A binder for this site has to cover an oily patch on a set of helices while accommodating the arginines and acidic residues around it. The target was a DUF86 domain-containing protein from Myceligenerans sp. TRM 65318, and the binder was a nanobody. All structures were generated by a model, and all effects on binding were predicted from them rather than measured.

Target sequence: MTDIRQALTEKYGERTVTSLDDFLEHTGMAARLVAVGRDRFFADEFVMLAAEAVAIRLGESINRMDKNFLGDHGHLGLRPILSARHVIAHGYDIIDHEVLWDAYTNDLPPIASAVRRLLDVPEPESATAATLPTS

Starting nanobody: QVQLVESGGGLVQAGGSLRLSCTASGYSFSRLYVAWYRQAPGKERELVAAIFDPDLTGYADSVKGRFTISRDNTKNTVSLQMDSLKPEDTAVYYCNARLFSGSSPSLEEFWGQGTQVTVSS

Backbone model:
């Protein structure tokens, strides 16, 4: 356990730290889902179902975090994801996969990077350089 | 590369049960997204159920509550338990696995040979 992870555990509890790890894992899954490209994202029922499931998991991980952590670290941008997940979970305003596409493509990557910096975890290998869009 | 072998199909009376199995070689199912599809005569192939990680599953509306997808990583097997079967469930059932590479955006897709399920009234 790194010094920062120990400090976060002591201050906010182990559940918050494991929830941050779970969050990062699911941001990786979201990135892989949008990496199939926009056309396939909207045409492939499997990909759409997976995207919905990942959104639920992202929201669950944030809900498990200590409220003081979320307050002290509002700059990470985690709370807006929770609000979007709530809309998706209700379902009868329909799941707007455009919202998921935009969130996973535009909003989630900088939040994931901020969380990695907090935890002193390196960026995913080759995500910015290899076969993914590296813009 | 990934080879999928399906089993468990057959003939069953309405209200009965069957358990389909799909075993993979070449990759662990814990690293694959796995789904069952079916295709009835004269119809398009449709998604039936999918499993993404140990406890993240999805189902078509027509099978919710009757079918259960599960994964056994020690046997590298994904199963579809089909209960309360109806004649409308008659179809060829296909196992589908998709490899999501962390360094590649390509979605490599693998299909089993299909197994016939026939539900008689």
């Amino acid at each position: 356990m790194t010094d920062i992870r120990q400090a976060l555990t002591e201050k906010y509890g182990e559940r918050t730290v494991t929830s941050l790890d779970d969050f990062l894992e699911h941001t990786g899954m979201a990135a892989r889902l949008v990496a199939v490209g926009r056309d396939r994202f909207f045409a492939d029922e499997f990909v759409m179902l997976a995207a919905e499931a990942v959104a639920i998991r992202l929201g669950e991980s944030i809900n498990r975090m200590d409220k003081n952590f979320l307050g002290d670290h509002g700059h990470l941008g985690l709370r807006p994801i929770l609000s979007a997940r709530h809309v998706i979970a209700h379902g009868y305003d329909i799941i707007d996969h455009e919202v998921l596409w935009d969130a996973y493509t535009n909003d989630l990557p900088p939040i994931a990077s901020a969380v990695r910096r907090l935890l002193d975890v390196p960026e995913p290998e080759s995500a910015t350089a290899a076969t993914l869009p590296t813009s | 590369q990934v080879q999928l072998v399906e089993s468990g199909g057959g003939l069953v009376q309405a209200g009965g049960s069957l358990r389909l199995s799909c075993t993979a070689s070449g990759y662990s199912f814990s690293r694959l997204y796995v789904a069952w599809y079916r295709q009835a005569p004269g119809k398009e192939r449709e998604l039936v159920a999918a499993i993404f990680d140990p406890d993240l599953t999805g189902y078509a509306d027509s099978v919710k509550g009757r079918f259960t997808i599960s994964r056994d990583n020690t046997k590298n097997t994904v199963s579809l338990q089909m209960d309360s079967l109806k004649p409308e469930d008659t179809a060829v059932y296909y196992c589908n696995a998709r490899l999501f590479s962390g360094s590649s955006p390509s979605l490599e897709e693998f299909w089993g040979q299909g197994t016939q399920v026939t539900v008689s009234s």

Positions are numbered sequentially along each chain, not by an antibody scheme. In the starting model, binder Tyr33, Ala35, Phe52 and Arg98 surrounded target Phe46. Binder Phe100 lay against target Arg32 and Leu33, and binder Asp53 paired with target Arg57. Each candidate was made from, and compared with, the best design so far, called the working design.

Per the model, G58I/L107R probably lowered affinity. Binder Gly58 in CDR2 had grazed target Leu49, and Leu107 in CDR3 had rested against target Arg40. The candidate could not be placed reliably. One arginine beside another may have been repulsive, but neither substitution was tested alone.

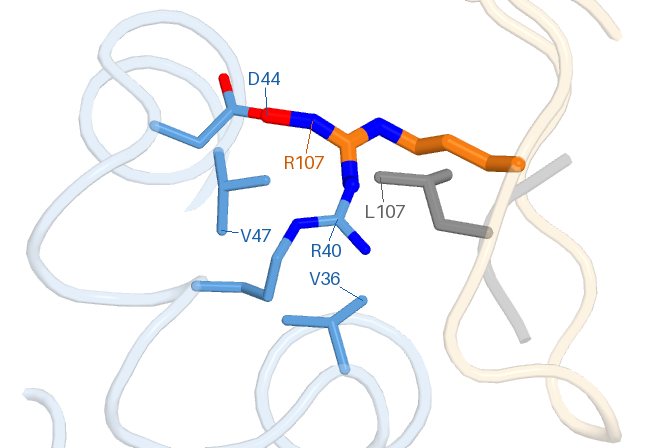
L107R near target Val36, Arg40, Asp44 and Val47, with the old side chain gray, the new one orange and target residues blue. Throughout, dashed lines are the polar contacts of just the one model drawn; the discussion ignores those that don't recur across predictions.

A50T/D53E likely disfavored complex formation, and no dependable pose emerged. In CDR2, Ala50 had sat at the edge of target Leu49, while Asp53 had formed a salt bridge with target Arg57. Glutamate preserved the charge, so its extra length or the branching of threonine may have fitted poorly.

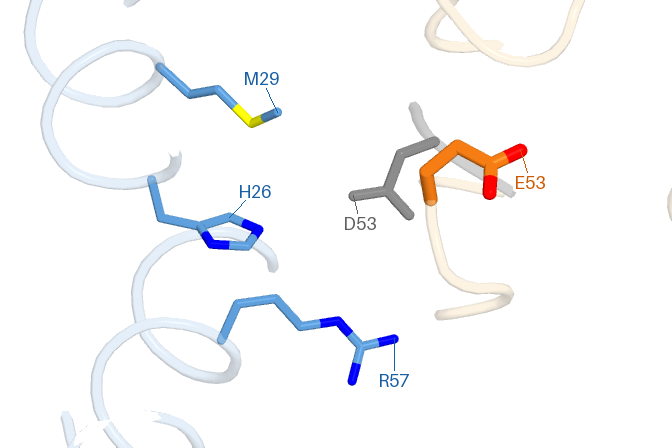
D53E with target His26, Met29 and Arg57.

With R98A/E109D, the binder was predicted to bind worse. Arg98 in CDR3 had covered target Phe46 and paired with Asp44, although near the like charge of Arg40, which binder Glu109 only brushed. The new arrangement was uncertain, but alanine would have given up both the ion pair and much of the cover.

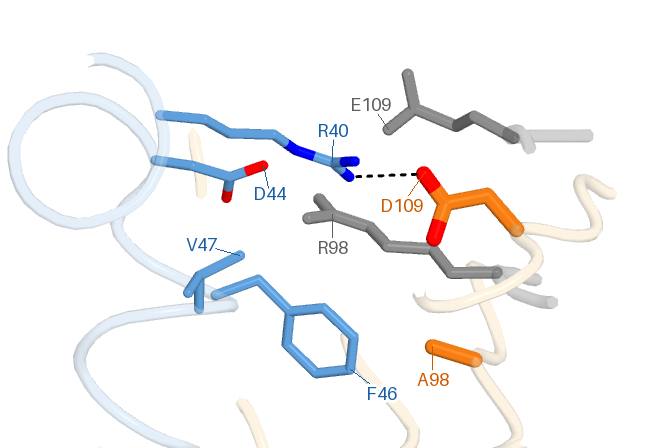
R98A/E109D with target Arg40, Asp44, Phe46 and Val47.

On substituting F100G, predicted binding went down and no convincing complex was found. The CDR3 phenylalanine had lain against target Arg32 and Leu33. Glycine presumably left that surface bare and may also have loosened the loop.

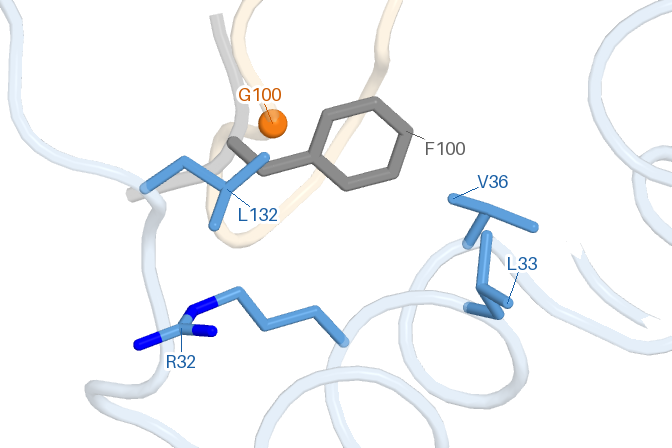
F100G with target Arg32, Leu33, Val36 and Leu132.

For A35I/S104Q, computed affinity worsened. Ala35 in CDR1 had contacted target Phe46, whereas Ser104 in CDR3 had only skimmed target Thr131. Isoleucine may have crowded Phe46, although without a trustworthy pose this remained conjecture. The starting sequence was still the working design.

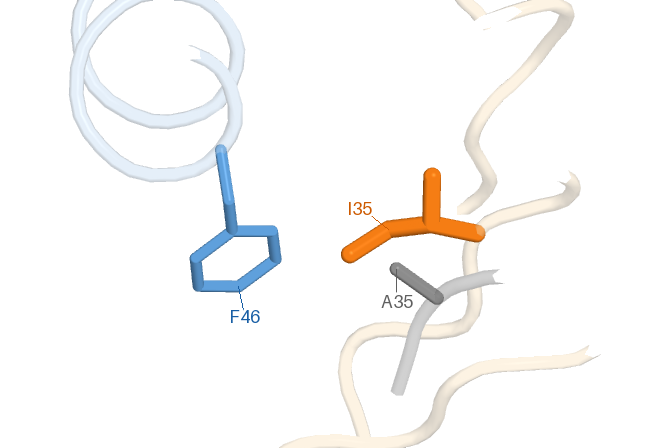
A35I beside target Phe46.

The prediction for Y33F/R98L was a large gain in affinity. Binder Phe33 in CDR1 kept the tyrosine's contacts with target Met29 and Phe46 and added Ala50 and Val54. Leu98 still covered target Phe46, giving up the salt bridge to Asp44 but escaping the charge of Arg40. The pose shifted: binder Asn96 reached Phe46, Phe100 reached Met29, and Ser104 made a backbone hydrogen bond with Arg32. Removing a hydroxyl and a charge plausibly suited this nonpolar patch, though their shares could not be separated. This candidate became the working design.

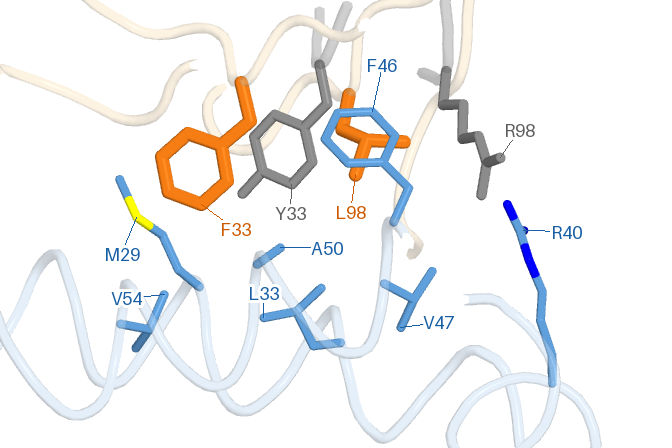
Y33F/R98L with target Met29, Leu33, Arg40, Phe46, Val47, Ala50 and Val54.

According to the model, F33S probably reduced affinity sharply. Serine retained target Phe46 but lost Met29, Ala50 and Val54, and binder Phe100 slipped from target Arg32. A small polar side chain apparently could not fill the space that the ring had occupied.

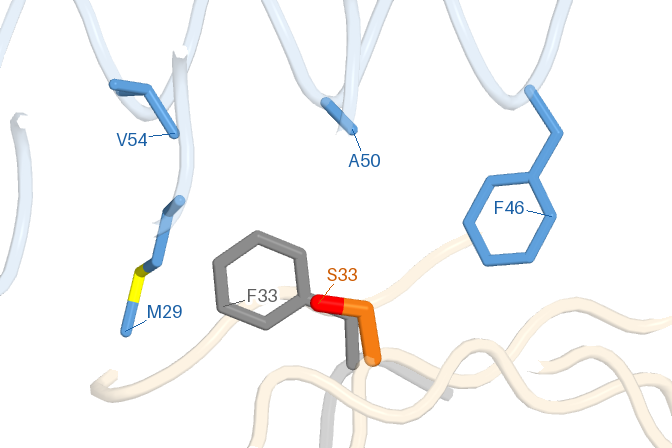
F33S with target Met29, Phe46, Ala50 and Val54.

F29V/G102R/L107I/E109D likely favored complex formation. In CDR3, Ile107 extended the leucine's contact with target Val36 to Arg32 and Leu33, and neighboring Ser106 settled against target Ala35. Asp109 preserved the salt bridge to target Arg40 that Glu109 had by then acquired. Binder position 29 in CDR1 still made no lasting contact, and position 102 still only grazed target Arg32. Broader packing by isoleucine was a plausible but unisolated cause, and all four substitutions were carried forward.

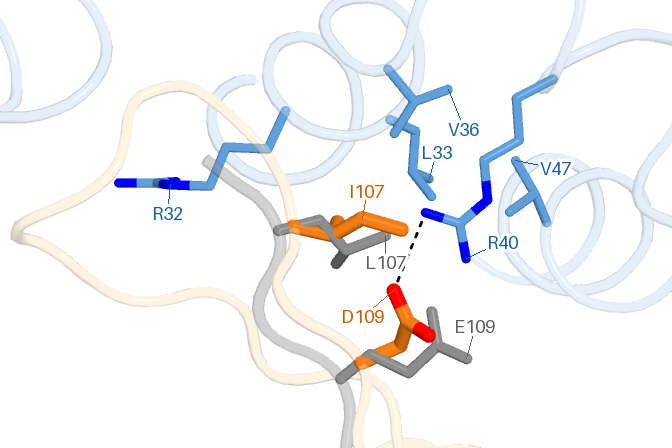
L107I/E109D with target Arg32, Leu33, Val36, Arg40 and Val47.

With D109W, the binder was expected to bind about as well as before. Tryptophan traded the salt bridge to target Arg40 for packing against Arg40 and Val47, while contacts with target Met29, Ala35 and Val36 lapsed elsewhere. Gains and losses seemed to cancel, and Asp109 was retained.

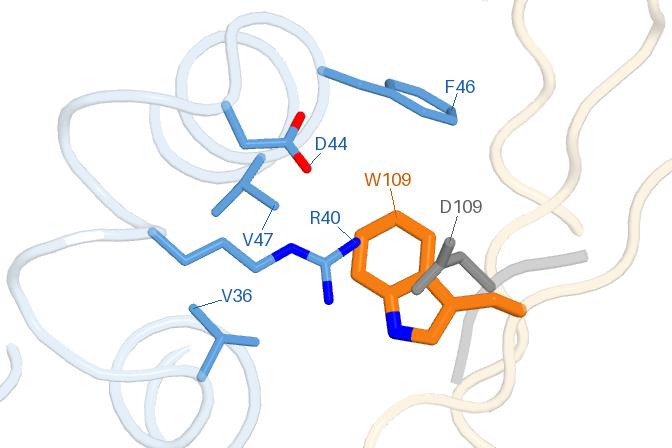
D109W with target Val36, Arg40, Asp44, Phe46 and Val47.

After F100R, predicted binding fell steeply and the binder had no well-defined placement. Phenylalanine had spanned target Met29, Arg32 and Leu33. Arginine would have brought a positive charge onto largely nonpolar surface beside Arg32, which suggested that bulk alone was insufficient.

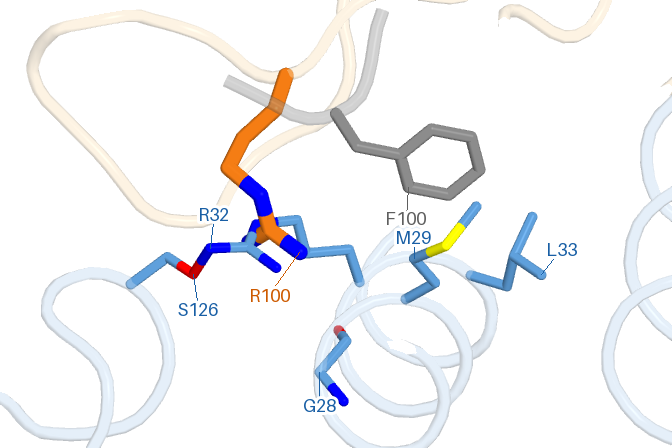
F100R overlaid on the earlier design's pose, with target Gly28, Met29, Arg32 and Leu33.

For P54A, computed affinity improved. The CDR2 proline had scarcely reached target Arg57, whereas alanine nestled against it, as did neighboring binder Asp53. Releasing proline's backbone constraint may have let the loop sit closer. Ala54 joined the working design.

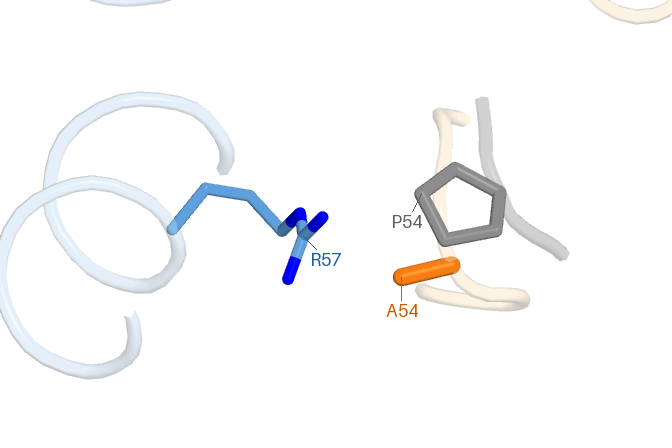
P54A beside target Arg57.

The prediction for F52W/L98A/S101D/S106G was a large loss of affinity, with no credible pose. Phe52 in CDR2 had fitted among target Phe46, Leu49, Ala50 and Ala53. In CDR3, Leu98 had covered target Phe46, Ser101 had made a backbone hydrogen bond with Arg32, and Ser106 had contacted Ala35. Crowding by tryptophan or a gap left by alanine could have contributed, but no single cause was identifiable.

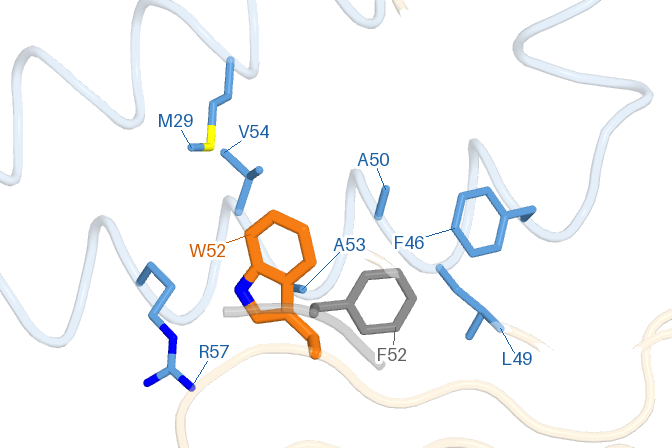
F52W with target Met29, Phe46, Leu49, Ala50, Ala53, Val54 and Arg57.

Per the model, F100I/P105A probably weakened binding greatly. Isoleucine kept target Met29 and Leu33 but not Arg32, and position 105 remained peripheral. The hydrogen bond from binder Ser101 to Arg32 and the contact of Ser106 with target Ala35 also disappeared. A flat ring may have been needed to lie along Arg32, although losing proline could also have unsettled CDR3.

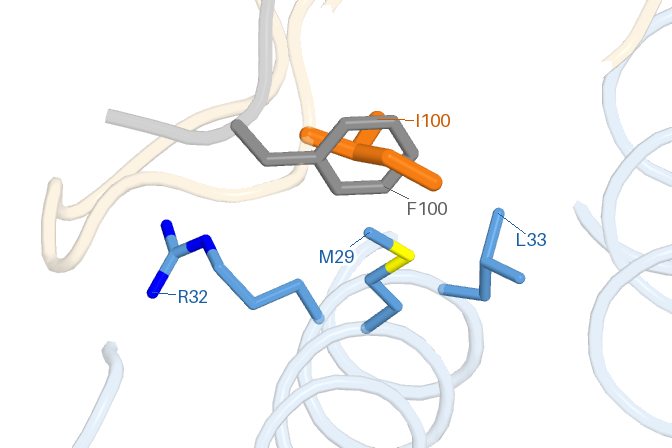
F100I with target Met29, Arg32 and Leu33.

F33L/N96P/S104L/P105F likely disfavored complex formation strongly, and the geometry was unresolved. Binder Phe33 had contacted target Phe46, Ala50 and Val54, and Asn96 had adjoined Phe46. Ser104 had made a backbone hydrogen bond with target Arg32, which Pro105 merely brushed. Loss of the ring at 33 or a distorted CDR3 backbone were both possible explanations.

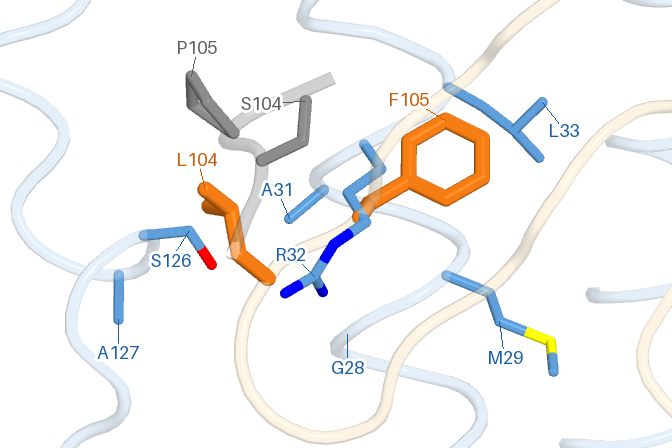
S104L/P105F overlaid on the earlier design's pose, with target Gly28, Met29, Ala31, Arg32 and Leu33.

With G58K/N96R, the binder was predicted to bind better. Where glycine had made no stable contact, Lys58 lay along target Leu49 and formed a salt bridge with Glu52. Arg96, at the base of CDR3, kept the contact with target Phe46 and paired with Asp44. Framework Leu47 moved from target Glu45 to Phe46 and Leu49, while binder Tyr37 and Leu56 lost contact with target Phe46 and Ile56, respectively. The new ion pairs apparently outweighed having binder Arg96 near target Arg40 and binder Asp109 near target Asp44. Both substitutions were kept.

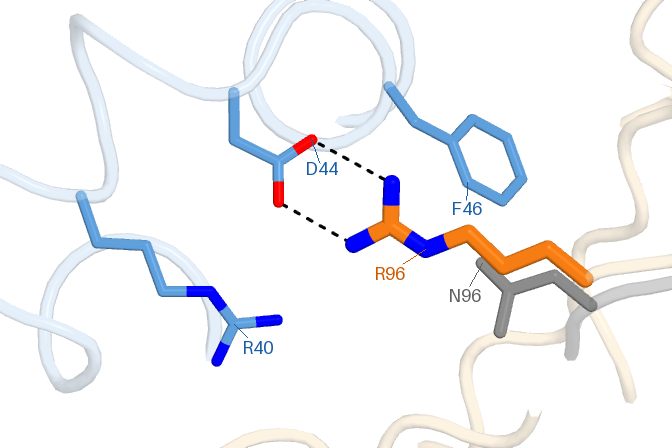
N96R with target Arg40, Asp44 and Phe46.

On substituting L98R/F100L, predicted binding dropped heavily and no reliable complex was obtained. Binder Leu98 had covered target Phe46, and Phe100 had spanned Met29, Arg32 and Leu33. The candidate returned a charge to the nonpolar patch, now close to binder Arg96, and removed the ring beside Arg32. Either could have been responsible.

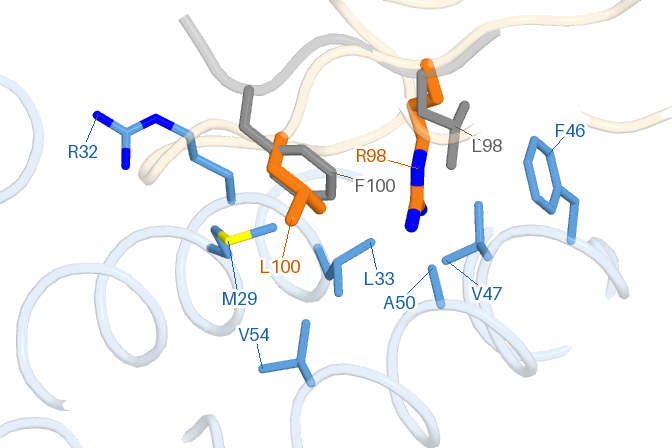
L98R/F100L overlaid on the earlier design's pose, with target Met29, Arg32, Leu33, Phe46 and Val47.

The best design overall carried F29V/Y33F/P54A/G58K/N96R/R98L/G102R/L107I/E109D. It was predicted to bind far better than the starting nanobody, through a confidently modelled interface.

Final nanobody: QVQLVESGGGLVQAGGSLRLSCTASGYSVSRLFVAWYRQAPGKERELVAAIFDADLTKYADSVKGRFTISRDNTKNTVSLQMDSLKPEDTAVYYCRALLFSRSSPSIEDFWGQGTQVTVSS

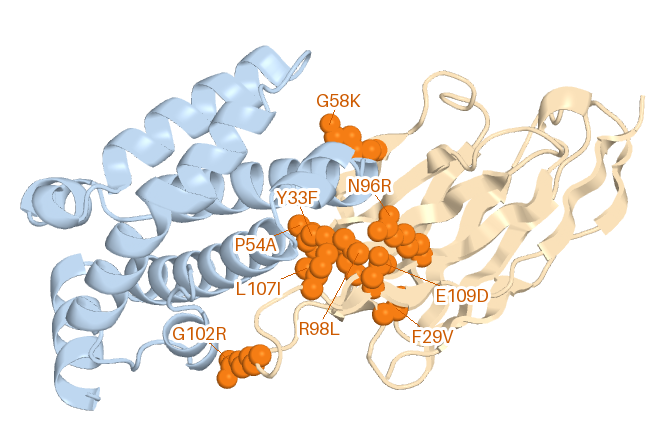
The final complex, with the target pale blue, the binder pale orange and side chains differing from the start as orange spheres.

Taken together, the predictions favored a nonpolar center with complementary charges at its rim. Target Phe46 and its neighbors were best served by phenylalanine at binder positions 33 and 52, leucine at 98 and alanine at 35 and 50. Target Met29, Arg32 and Leu33 called for Phe100, supported by Ile107 and by CDR3 backbone hydrogen bonds to Arg32. Alanine was preferred to proline at binder position 54, beside target Arg57. At the rim, binder Lys58 and Arg96 were jointly favored opposite target Glu52 and Asp44, while position 109 accepted either aspartate or tryptophan against target Arg40.

The clearest things to avoid, each tested alone, were serine at binder position 33 and glycine or arginine at 100. Evidence from combined substitutions also weighed, less firmly, against aliphatic replacements for those rings, alanine or arginine at 98, arginine at 107, and larger side chains at 35, 50, 52 and 53.